Researcher: Our target is DnaJ homolog subfamily C member 24: MMAVEQMPKKDWYSILGADPSANISDLKQKYQKLILMYHPDKQSTDVPAGTVEECVQKFIEIDQAWKILGNEETKREYDLQRCEDDLRNVGPVDAQVYLEEMSWNEGDHSFYLSCRCGGKYSVSKDEAEEVSLISCDTCSLIIELLHYN

The starting minibinder is: GLEKAMKGMSKKEKRAFLKRRMKRHARRSLYRIAMEQLREQRKARKEKDPNYDMRLKAVMKLLKELRAAIKAID

A model of the two together, with the target as the first chain:
């Protein structure tokens, strides 16, 4: 099954032209070269006048990528999100559900859904807003918890 | 269940069916382990665990190894 979504996620490493294993020093070099190339005040005469809007868009994207990849804490969280996305692409997802499709358990303050294996999917209220994948407690099936924007 | 799914199969067909089923179970079990590690690391961030950064590098390495193992089963 192909993982097709309506809103493709941006790959900040790709926008900087860097390998995902690059350290922050290497990323800084990539960022600095690109920002000088696409800065609105310093555009080369090699860029046709009709591409000024494209250069501005690239400048914005390059700066956005650096805001995430140029800080150790945000980079680590972004890399963790990438790992989740990669795992979702290789693993079987049995269903996509919204939280209101799940049942509520007042005793342990969790949402749950029965698995076809006889087990259940559960997520605590405290974790529900940050979790996108829930594993069955008994088998290896997985559901995706969808969030509204 | 399993016996009904194999009804009418030859010995060769049963072996192939069980092998495919074992591979699917192994992939899904490794995936569950990986997602549990991810969930625990995110819980540690929410709880402001002082060991969060120390454990993040090890968890990331484990997740990458588990993903590679899942892909290798096929």
């Amino acid at each position: 099954m192909m993982a097709v979504e309506q809103m493709p996620k941006k790959d900040w490493y790709s926008i900087l032209g860097a390998d995902p294993s690059a350290n922050i020093s290497d990323l800084k070099q990539k960022y600095q070269k690109l920002i000088l190339m696409y800065h609105p005040d310093k555009q080369s005469t090699d860029v046709p006048a009709g591409t000024v809007e494209e250069c501005v868009q690239k400048f914005i994207e390059i700066d956005q990528a650096w805001k995430i990849l140029g800080n150790e804490e945000t980079k680590r969280e972004y890399d963790l999100q990438r790992c989740e996305d990669d795992l979702r692409n290789v693993g079987p997802v049995d269903a996509q559900v919204y939280l209101e499709e799940m049942s509520w358990n007042e005793g342990d303050h969790s949402f749950y859904l029965s698995c076809r294996c006889g087990g259940k999917y559960s997520v605590s209220k405290d974790e529900a807003e940050e979790v996108s994948l829930i594993s069955c407690d008994t088998c290896s099936l997985i559901i995706e918890l969808l969030h509204y924007n | 269940g399993l016996e009904k799914a194999m009804k009418g199969m030859s010995k060769k067909e049963k072996r192939a069916f069980l092998k495919r089923r074992m591979k699917r179970h192994a992939r899904r079990s490794l995936y569950r382990i990986a997602m549990e590690q991810l969930r625990e690391q995110r819980k540690a961030r929410k709880e402001k665990d002082p060991n969060y950064d120390m454990r993040l590098k090890a968890v990331m390495k484990l997740l990458k190894e588990l993903r590679a193992a899942i892909k290798a089963i096929d």

Where does it sit?

Modeller: Its second and third helices meet a largely acidic target helix and neighbouring loops and strands. All structures and binding outcomes here are computed, not measured. Residues we number above 74 are the target's; the others are the binder's.

Researcher: Met35 touches target Leu87 and Leu133; Arg42 bonds with Gln81 and Glu84. Is Met35Thr with Arg42Ala enhancing, neutral or detrimental?

Modeller: Strongly detrimental, by prediction. No reliable pose emerges; lost hydrophobic packing, the lost Glu84 salt bridge, or both may be responsible.

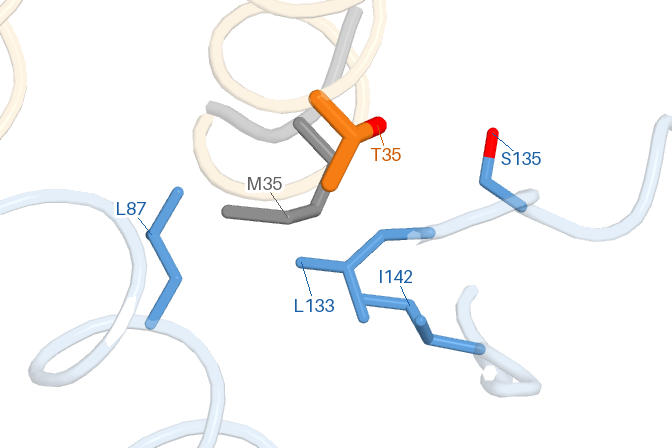
Met35Thr near Leu87, Leu133, Ser135 and Ile142, with the old side chain gray, the new orange and target residues blue. Here and below, any dashes link polar atoms that lie close in one sampled model; the discussion ignores those that don't recur across predictions.

Researcher: Arg27 hydrogen-bonds to target Val90's backbone; Met60 contacts Asp79, Leu80 and Cys83. Is binding better or worse with Arg27Met and Met60Gly?

Modeller: Predicted to be far worse, without a dependable pose. Glycine removes packing and may loosen the helix, though neither substitution is isolated.

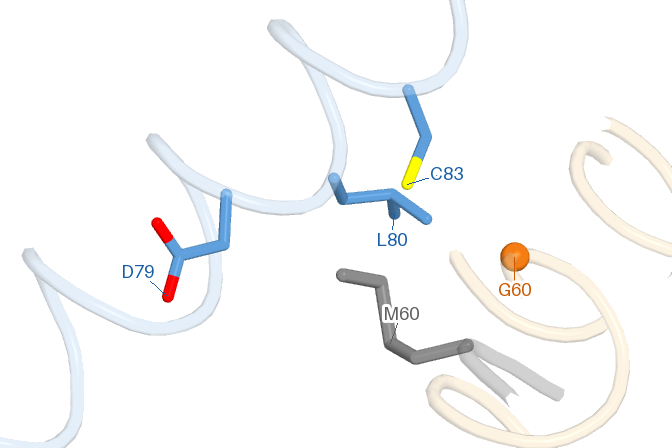
Met60Gly, overlaid on the earlier pose, near Asp79, Leu80 and Cys83.

Researcher: Arg32 grazes target Ser135, and Gln41 grazes Leu80. Do Arg32Met and Gln41Leu raise binding?

Modeller: They do, as modelled. Met32 rests against Leu133 and Leu41 against Leu80, plausibly matching hydrophobic surfaces better. Both carry forward into the best design so far, the basis for each comparison.

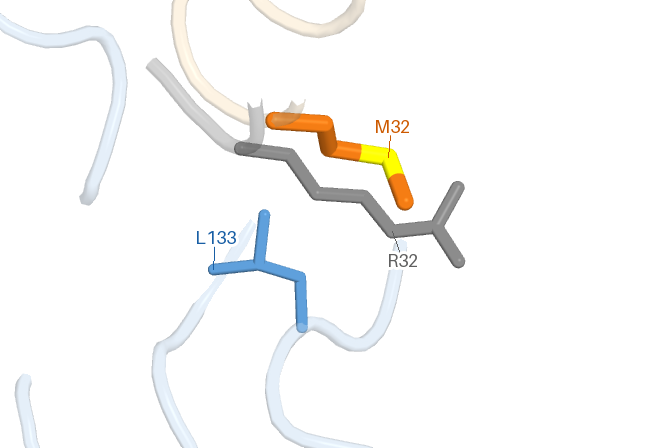
Arg32Met near Leu133, overlaid in the new pose.

Researcher: Ala5 and Phe17 brush target Thr138; Arg45 salt-bridges Glu77. How do Ala5Ser, Phe17Tyr and Arg45Leu change affinity?

Modeller: Predicted affinity is about unchanged, so none is kept. Ser5 and Tyr17 make no lasting contact. Leu45 leans on Arg76, perhaps offsetting the lost bridge.

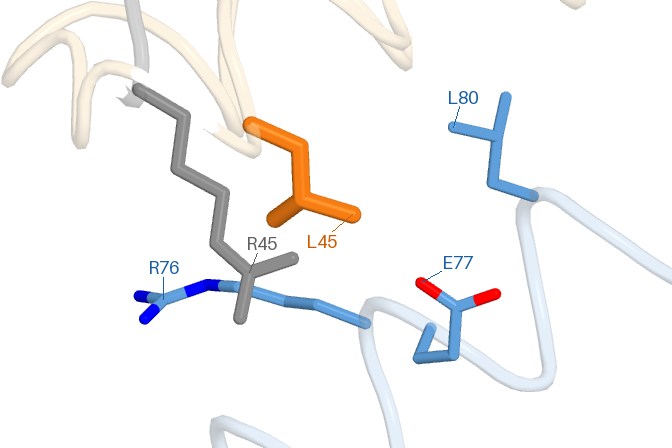
Arg45Leu near Arg76, Glu77 and Leu80.

Researcher: Tyr52 hydrogen-bonds to target Glu77, Asp53 pairs with Arg76, and Leu63 touches Cys83. Is binding enhanced by Tyr52Phe, Asp53Glu and Leu63Met?

Modeller: No, diminished in the prediction. Met63 reaches Asp86 and Leu87. Phe52 meets Arg76 but lacks the hydroxyl for Glu77, while Glu53 keeps its bridge but approaches negative Asp79. Either could hurt.

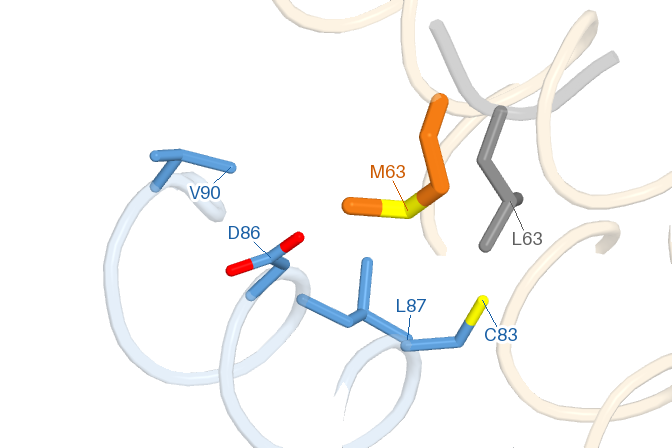
Leu63Met near Cys83, Asp86, Leu87 and Val90, overlaid in the new pose.

Researcher: Arg21 bonds to target Thr138's backbone and touches Cys139; Arg39 has no stable partner. How would you classify Arg21Met with Arg39Glu?

Modeller: Detrimental to computed affinity. Neither new residue engages the target, and binder Arg42 nears positive Arg88. That repulsion or the lost hydrogen bond may explain it.

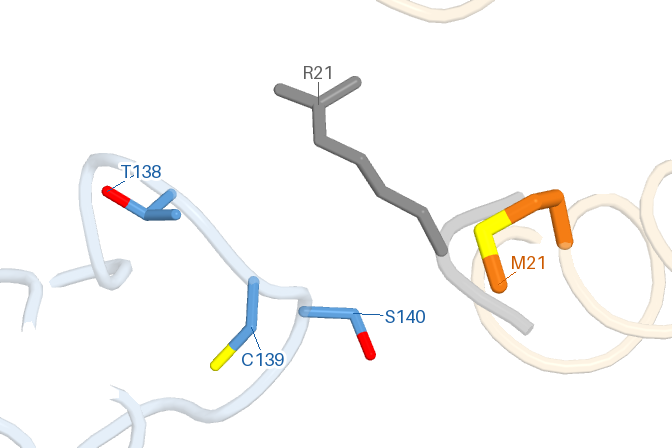
Arg21Met near Thr138, Cys139 and Ser140.

Researcher: Leu41 covers target Leu80, and Tyr52 bonds to Glu77. Do Leu41Lys and Tyr52His leave binding better or worse?

Modeller: Much worse, as predicted. Lys41 disengages and His52 only skims Arg76. Losing both anchors probably outweighs binder Arg28's new backbone bonds.

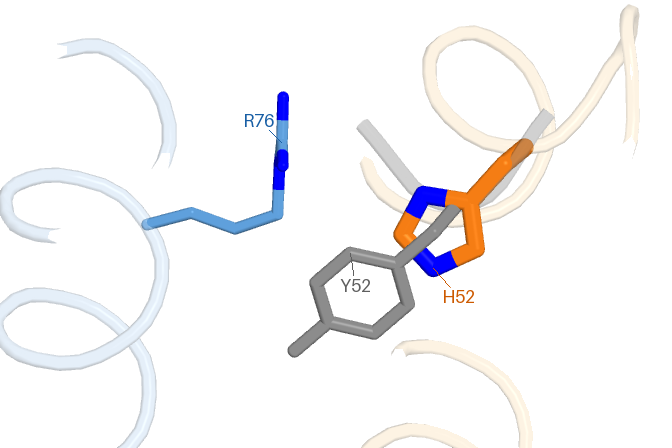
Tyr52His near Arg76, overlaid in the new pose.

Researcher: Arg24 contacts target Ser140 and Leu141, His25 nothing consistently, and Tyr31 a patch including Leu87, Pro92 and Leu133. Do Arg24Met, His25Phe and Tyr31Phe raise binding?

Modeller: They do in the model, and all three are kept. Met24 grazes Ser140, Phe25 covers Cys139 and Ser140, and Phe31 reaches Ile142 while leaving Arg88 and Leu133. Binder Arg28 gains backbone bonds to Cys136 and Cys139. The nonpolar rings may fit these loops better, but individual credit is unclear.

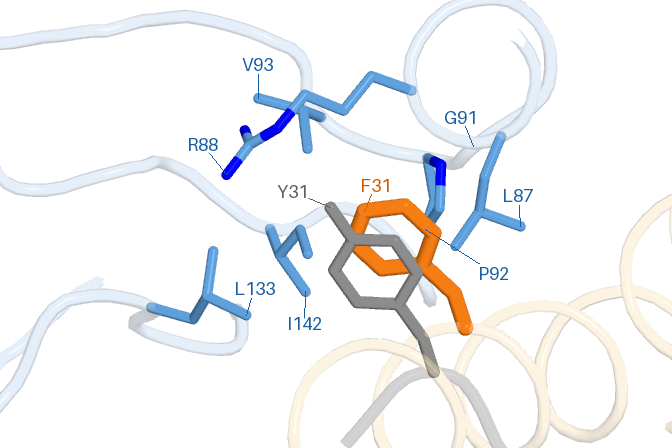
Tyr31Phe among Leu87, Arg88, Gly91, Pro92, Val93, Leu133 and Ile142.

Researcher: Leu38 touches target Leu80 and Glu84; Arg67 lies along Asp86, Leu87 and Val90, bonding to Asp86's backbone. How do Leu38Tyr and Arg67Tyr change affinity?

Modeller: They are expected to lower it. Both retain their packing; Tyr38 adds hydrogen bonds to Gln81 and Glu84, while Tyr67 lacks the backbone bond. The contacts don't clearly explain the decline.

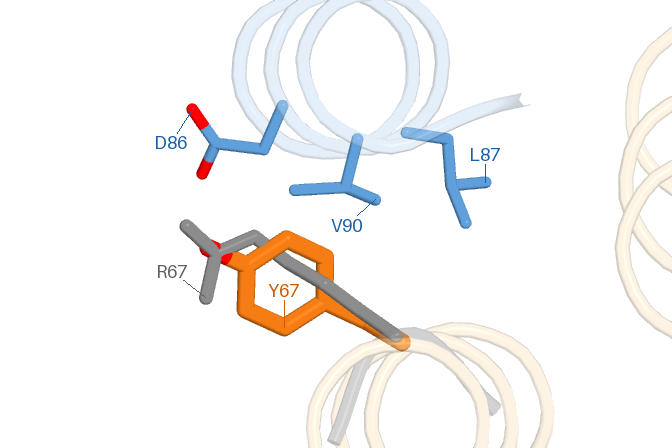
Arg67Tyr near Asp86, Leu87 and Val90.

Researcher: Ala16 has no regular contact, Arg45 pairs with target Glu77, and Lys57 sits near like-charged Arg76. Is binding enhanced by Ala16Glu, Arg45Phe and Lys57Glu?

Modeller: No, modelled binding is diminished. Neither glutamate finds a partner. Phe45 contacts Arg76, Glu77 and Leu80, but binder Leu38, Leu56 and Met60 lose some packing, so the ring may disturb its neighbours.

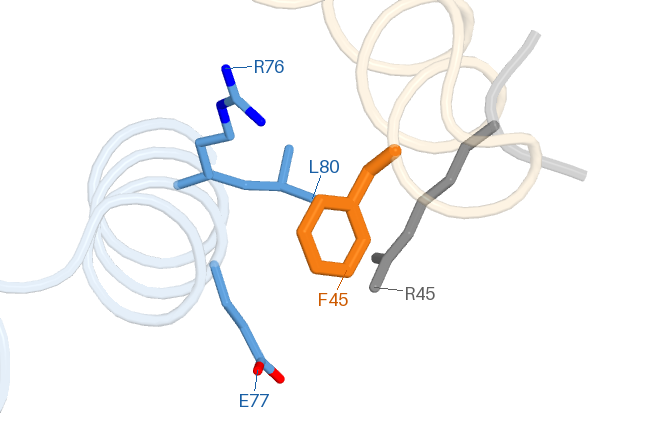
Arg45Phe near Arg76, Glu77 and Leu80.

Researcher: Met24 skims target Ser140, and Arg45 bridges to Glu77. Is Met24Arg with Arg45Ala enhancing, neutral or detrimental?

Modeller: Detrimental, the model predicts. Arg24 also skims Ser140, and Ala45 hardly reaches Arg76. Binder Asp53 loses its Arg76 bridge too, suggesting alanine is too small to support this end.

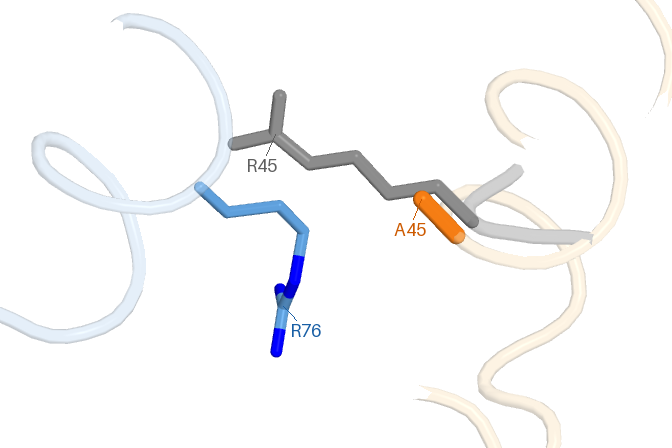
Arg45Ala near Arg76, overlaid in the new pose.

Researcher: From those same Ser140 and Glu77 contacts, does the Met24Phe, Arg45Ala mutant bind better or worse?

Modeller: Worse, by prediction. Phe24 settles on Ser140 and Ala45 brushes Arg76 and Leu80, but the binder shifts and the Asp53 bridge breaks again. The shared alanine is the likelier cause.

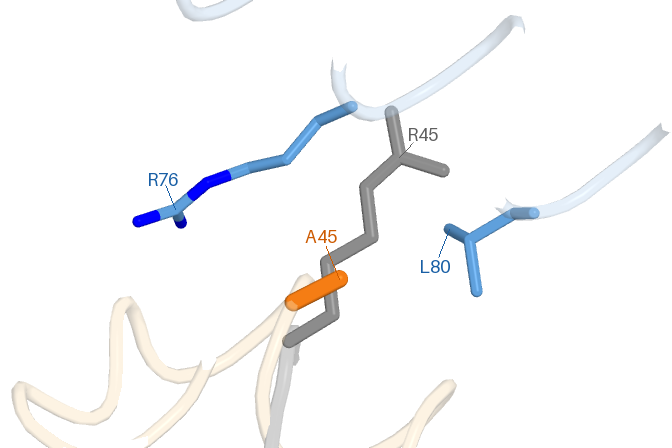
Arg45Ala near Arg76 and Leu80, overlaid in the new pose.

Researcher: Phe31 nestles among target Leu87, Gly91, Pro92, Val93 and Ile142; Arg45 pairs with Glu77. Do Phe31Leu and Arg45Lys raise binding?

Modeller: They don't; predicted binding falls sharply. Lys45 preserves the salt bridge, but Leu31 misses Pro92 and Val93, and binder Phe25 loses its loop contacts. The patch probably needs a broad ring.

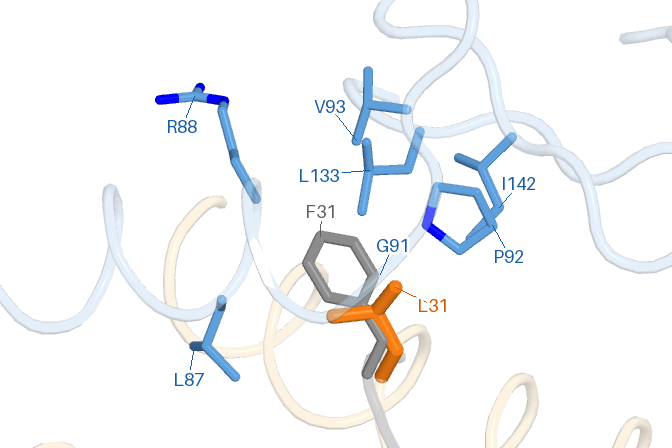
Phe31Leu among Leu87, Arg88, Gly91, Pro92, Val93, Leu133 and Ile142.

Researcher: Arg28 bonds to the target backbone at Cys136 and Cys139 and touches Pro92, Ser135, Ser140 and Ile142; Arg45 holds Glu77. How do Arg28Lys and Arg45Ala change affinity?

Modeller: They lower computed affinity. Lys28 keeps the bonds but loses Pro92 and Ser135, Ala45 grazes Leu80, and the pose moves. The other Arg45Ala mutants also declined, so lysine's own effect is uncertain.

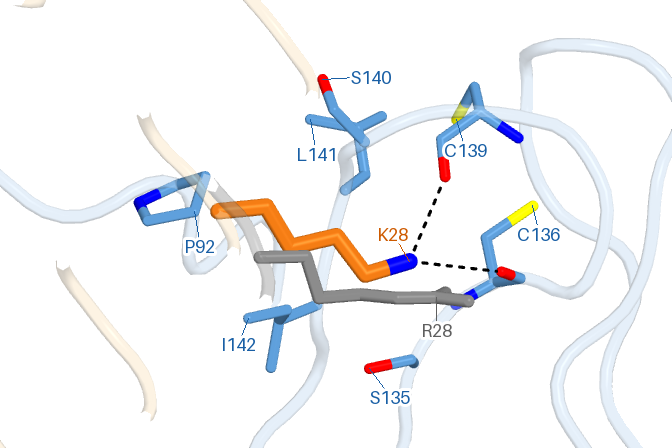
Arg28Lys among Pro92, Ser135, Cys136, Cys139, Ser140, Leu141 and Ile142.

Researcher: Tyr52 bonds to target Glu77, and Leu63 meets Cys83. Is binding enhanced by Tyr52Leu with Leu63Phe?

Modeller: No, greatly diminished in the model. Phe63 still meets Cys83, but Leu52 merely brushes Arg76. Losing tyrosine's hydrogen bond is again a plausible cause.

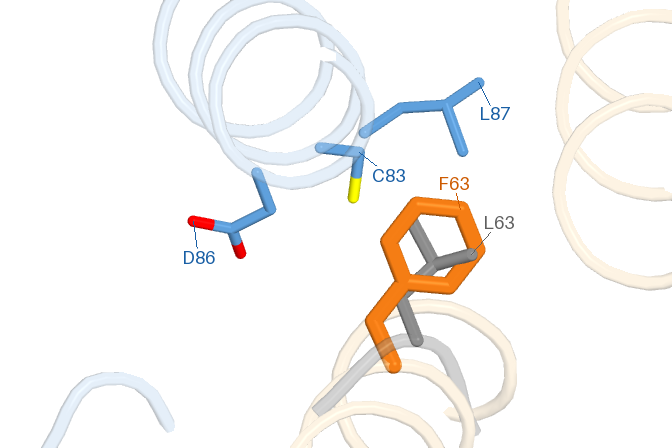
Leu63Phe near Cys83, Asp86 and Leu87, overlaid in the new pose.

Researcher: Arg27 now only grazes target Val90, Gly91 and Pro92; Arg67 bonds to Asp86's backbone and touches Leu87 and Val90. Is binding better or worse with Arg27Leu and Arg67Tyr?

Modeller: Predicted to be better, and both are kept. Leu27 has no persistent contact, Tyr67 covers Asp86, Leu87 and Val90, and binder Met35, Met60 and Lys64 gain packing. Arg67Tyr also appeared in the declining Leu38Tyr mutant, so Tyr38 may have hurt there, or Leu27 may help here indirectly.

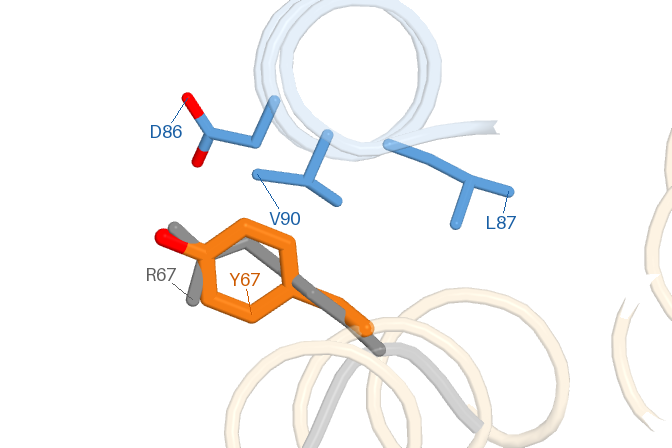
Arg67Tyr beside Asp86, Leu87 and Val90.

Researcher: Arg21 bonds to target Thr138, Leu38 contacts Leu80 and Glu84, and Tyr52 bonds to Glu77. Do Arg21Leu, Leu38Tyr and Tyr52Arg raise binding?

Modeller: They don't; modelled binding drops steeply. The binder adopts another pose, with Tyr38 on Leu80 and neither Leu21 nor Arg52 engaged. Removing hydrogen bonds at both ends probably unseats it.

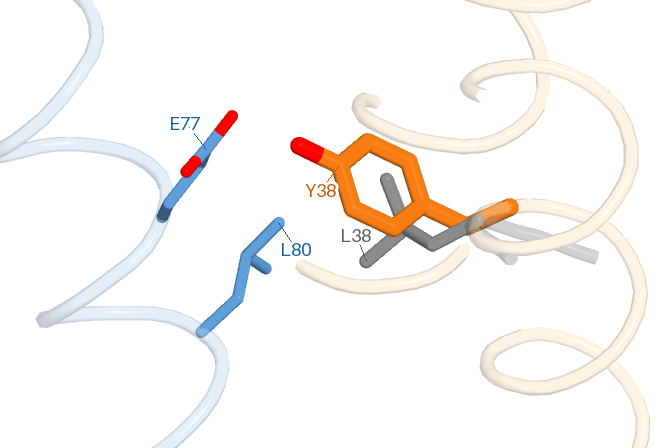
Leu38Tyr near Glu77 and Leu80, overlaid in the new pose.

Researcher: Which design is best overall?

Modeller: The one carrying Arg24Met, His25Phe, Arg27Leu, Tyr31Phe, Arg32Met, Gln41Leu and Arg67Tyr. It has a confidently modelled interface and is predicted to bind far better than the start: GLEKAMKGMSKKEKRAFLKRRMKMFALRSLFMIAMEQLRELRKARKEKDPNYDMRLKAVMKLLKELYAAIKAID

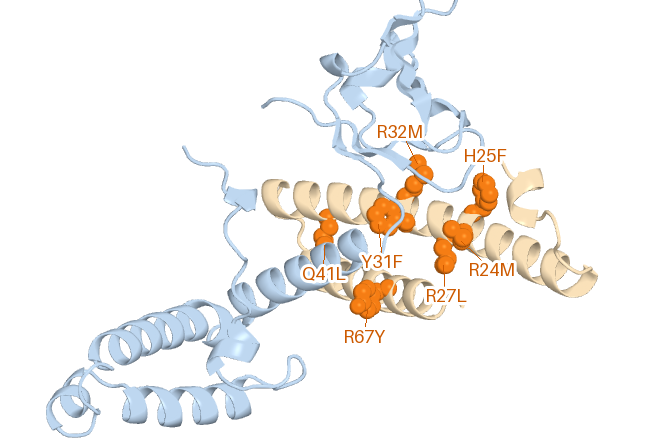
The final complex, target pale blue and binder pale orange, with substituted side chains as orange spheres.

Researcher: What does this target want from a binder?

Modeller: The predictions favor a hydrophobic face: Phe31 between target Leu87, Pro92 and Ile142, Phe25 on Cys139 and Ser140, Met32 and Met35 on Leu133, and Leu38, Leu41 and Met60 around Leu80. Tyr67 suits the surface by Val90.

They also favor polar anchors at both ends: Arg21 and Arg28 for the target's loop backbone, Tyr52 for Glu77, Asp53 for Arg76, and Arg42 for Glu84 between them. Position 45 suits arginine, though leucine seems tolerated.

They disfavor replacing Tyr52, losing the ring at 31, alanine at 45, tyrosine at 38, and small or charged residues in the hydrophobic face. Because the substitutions come in groups, each preference remains an inference.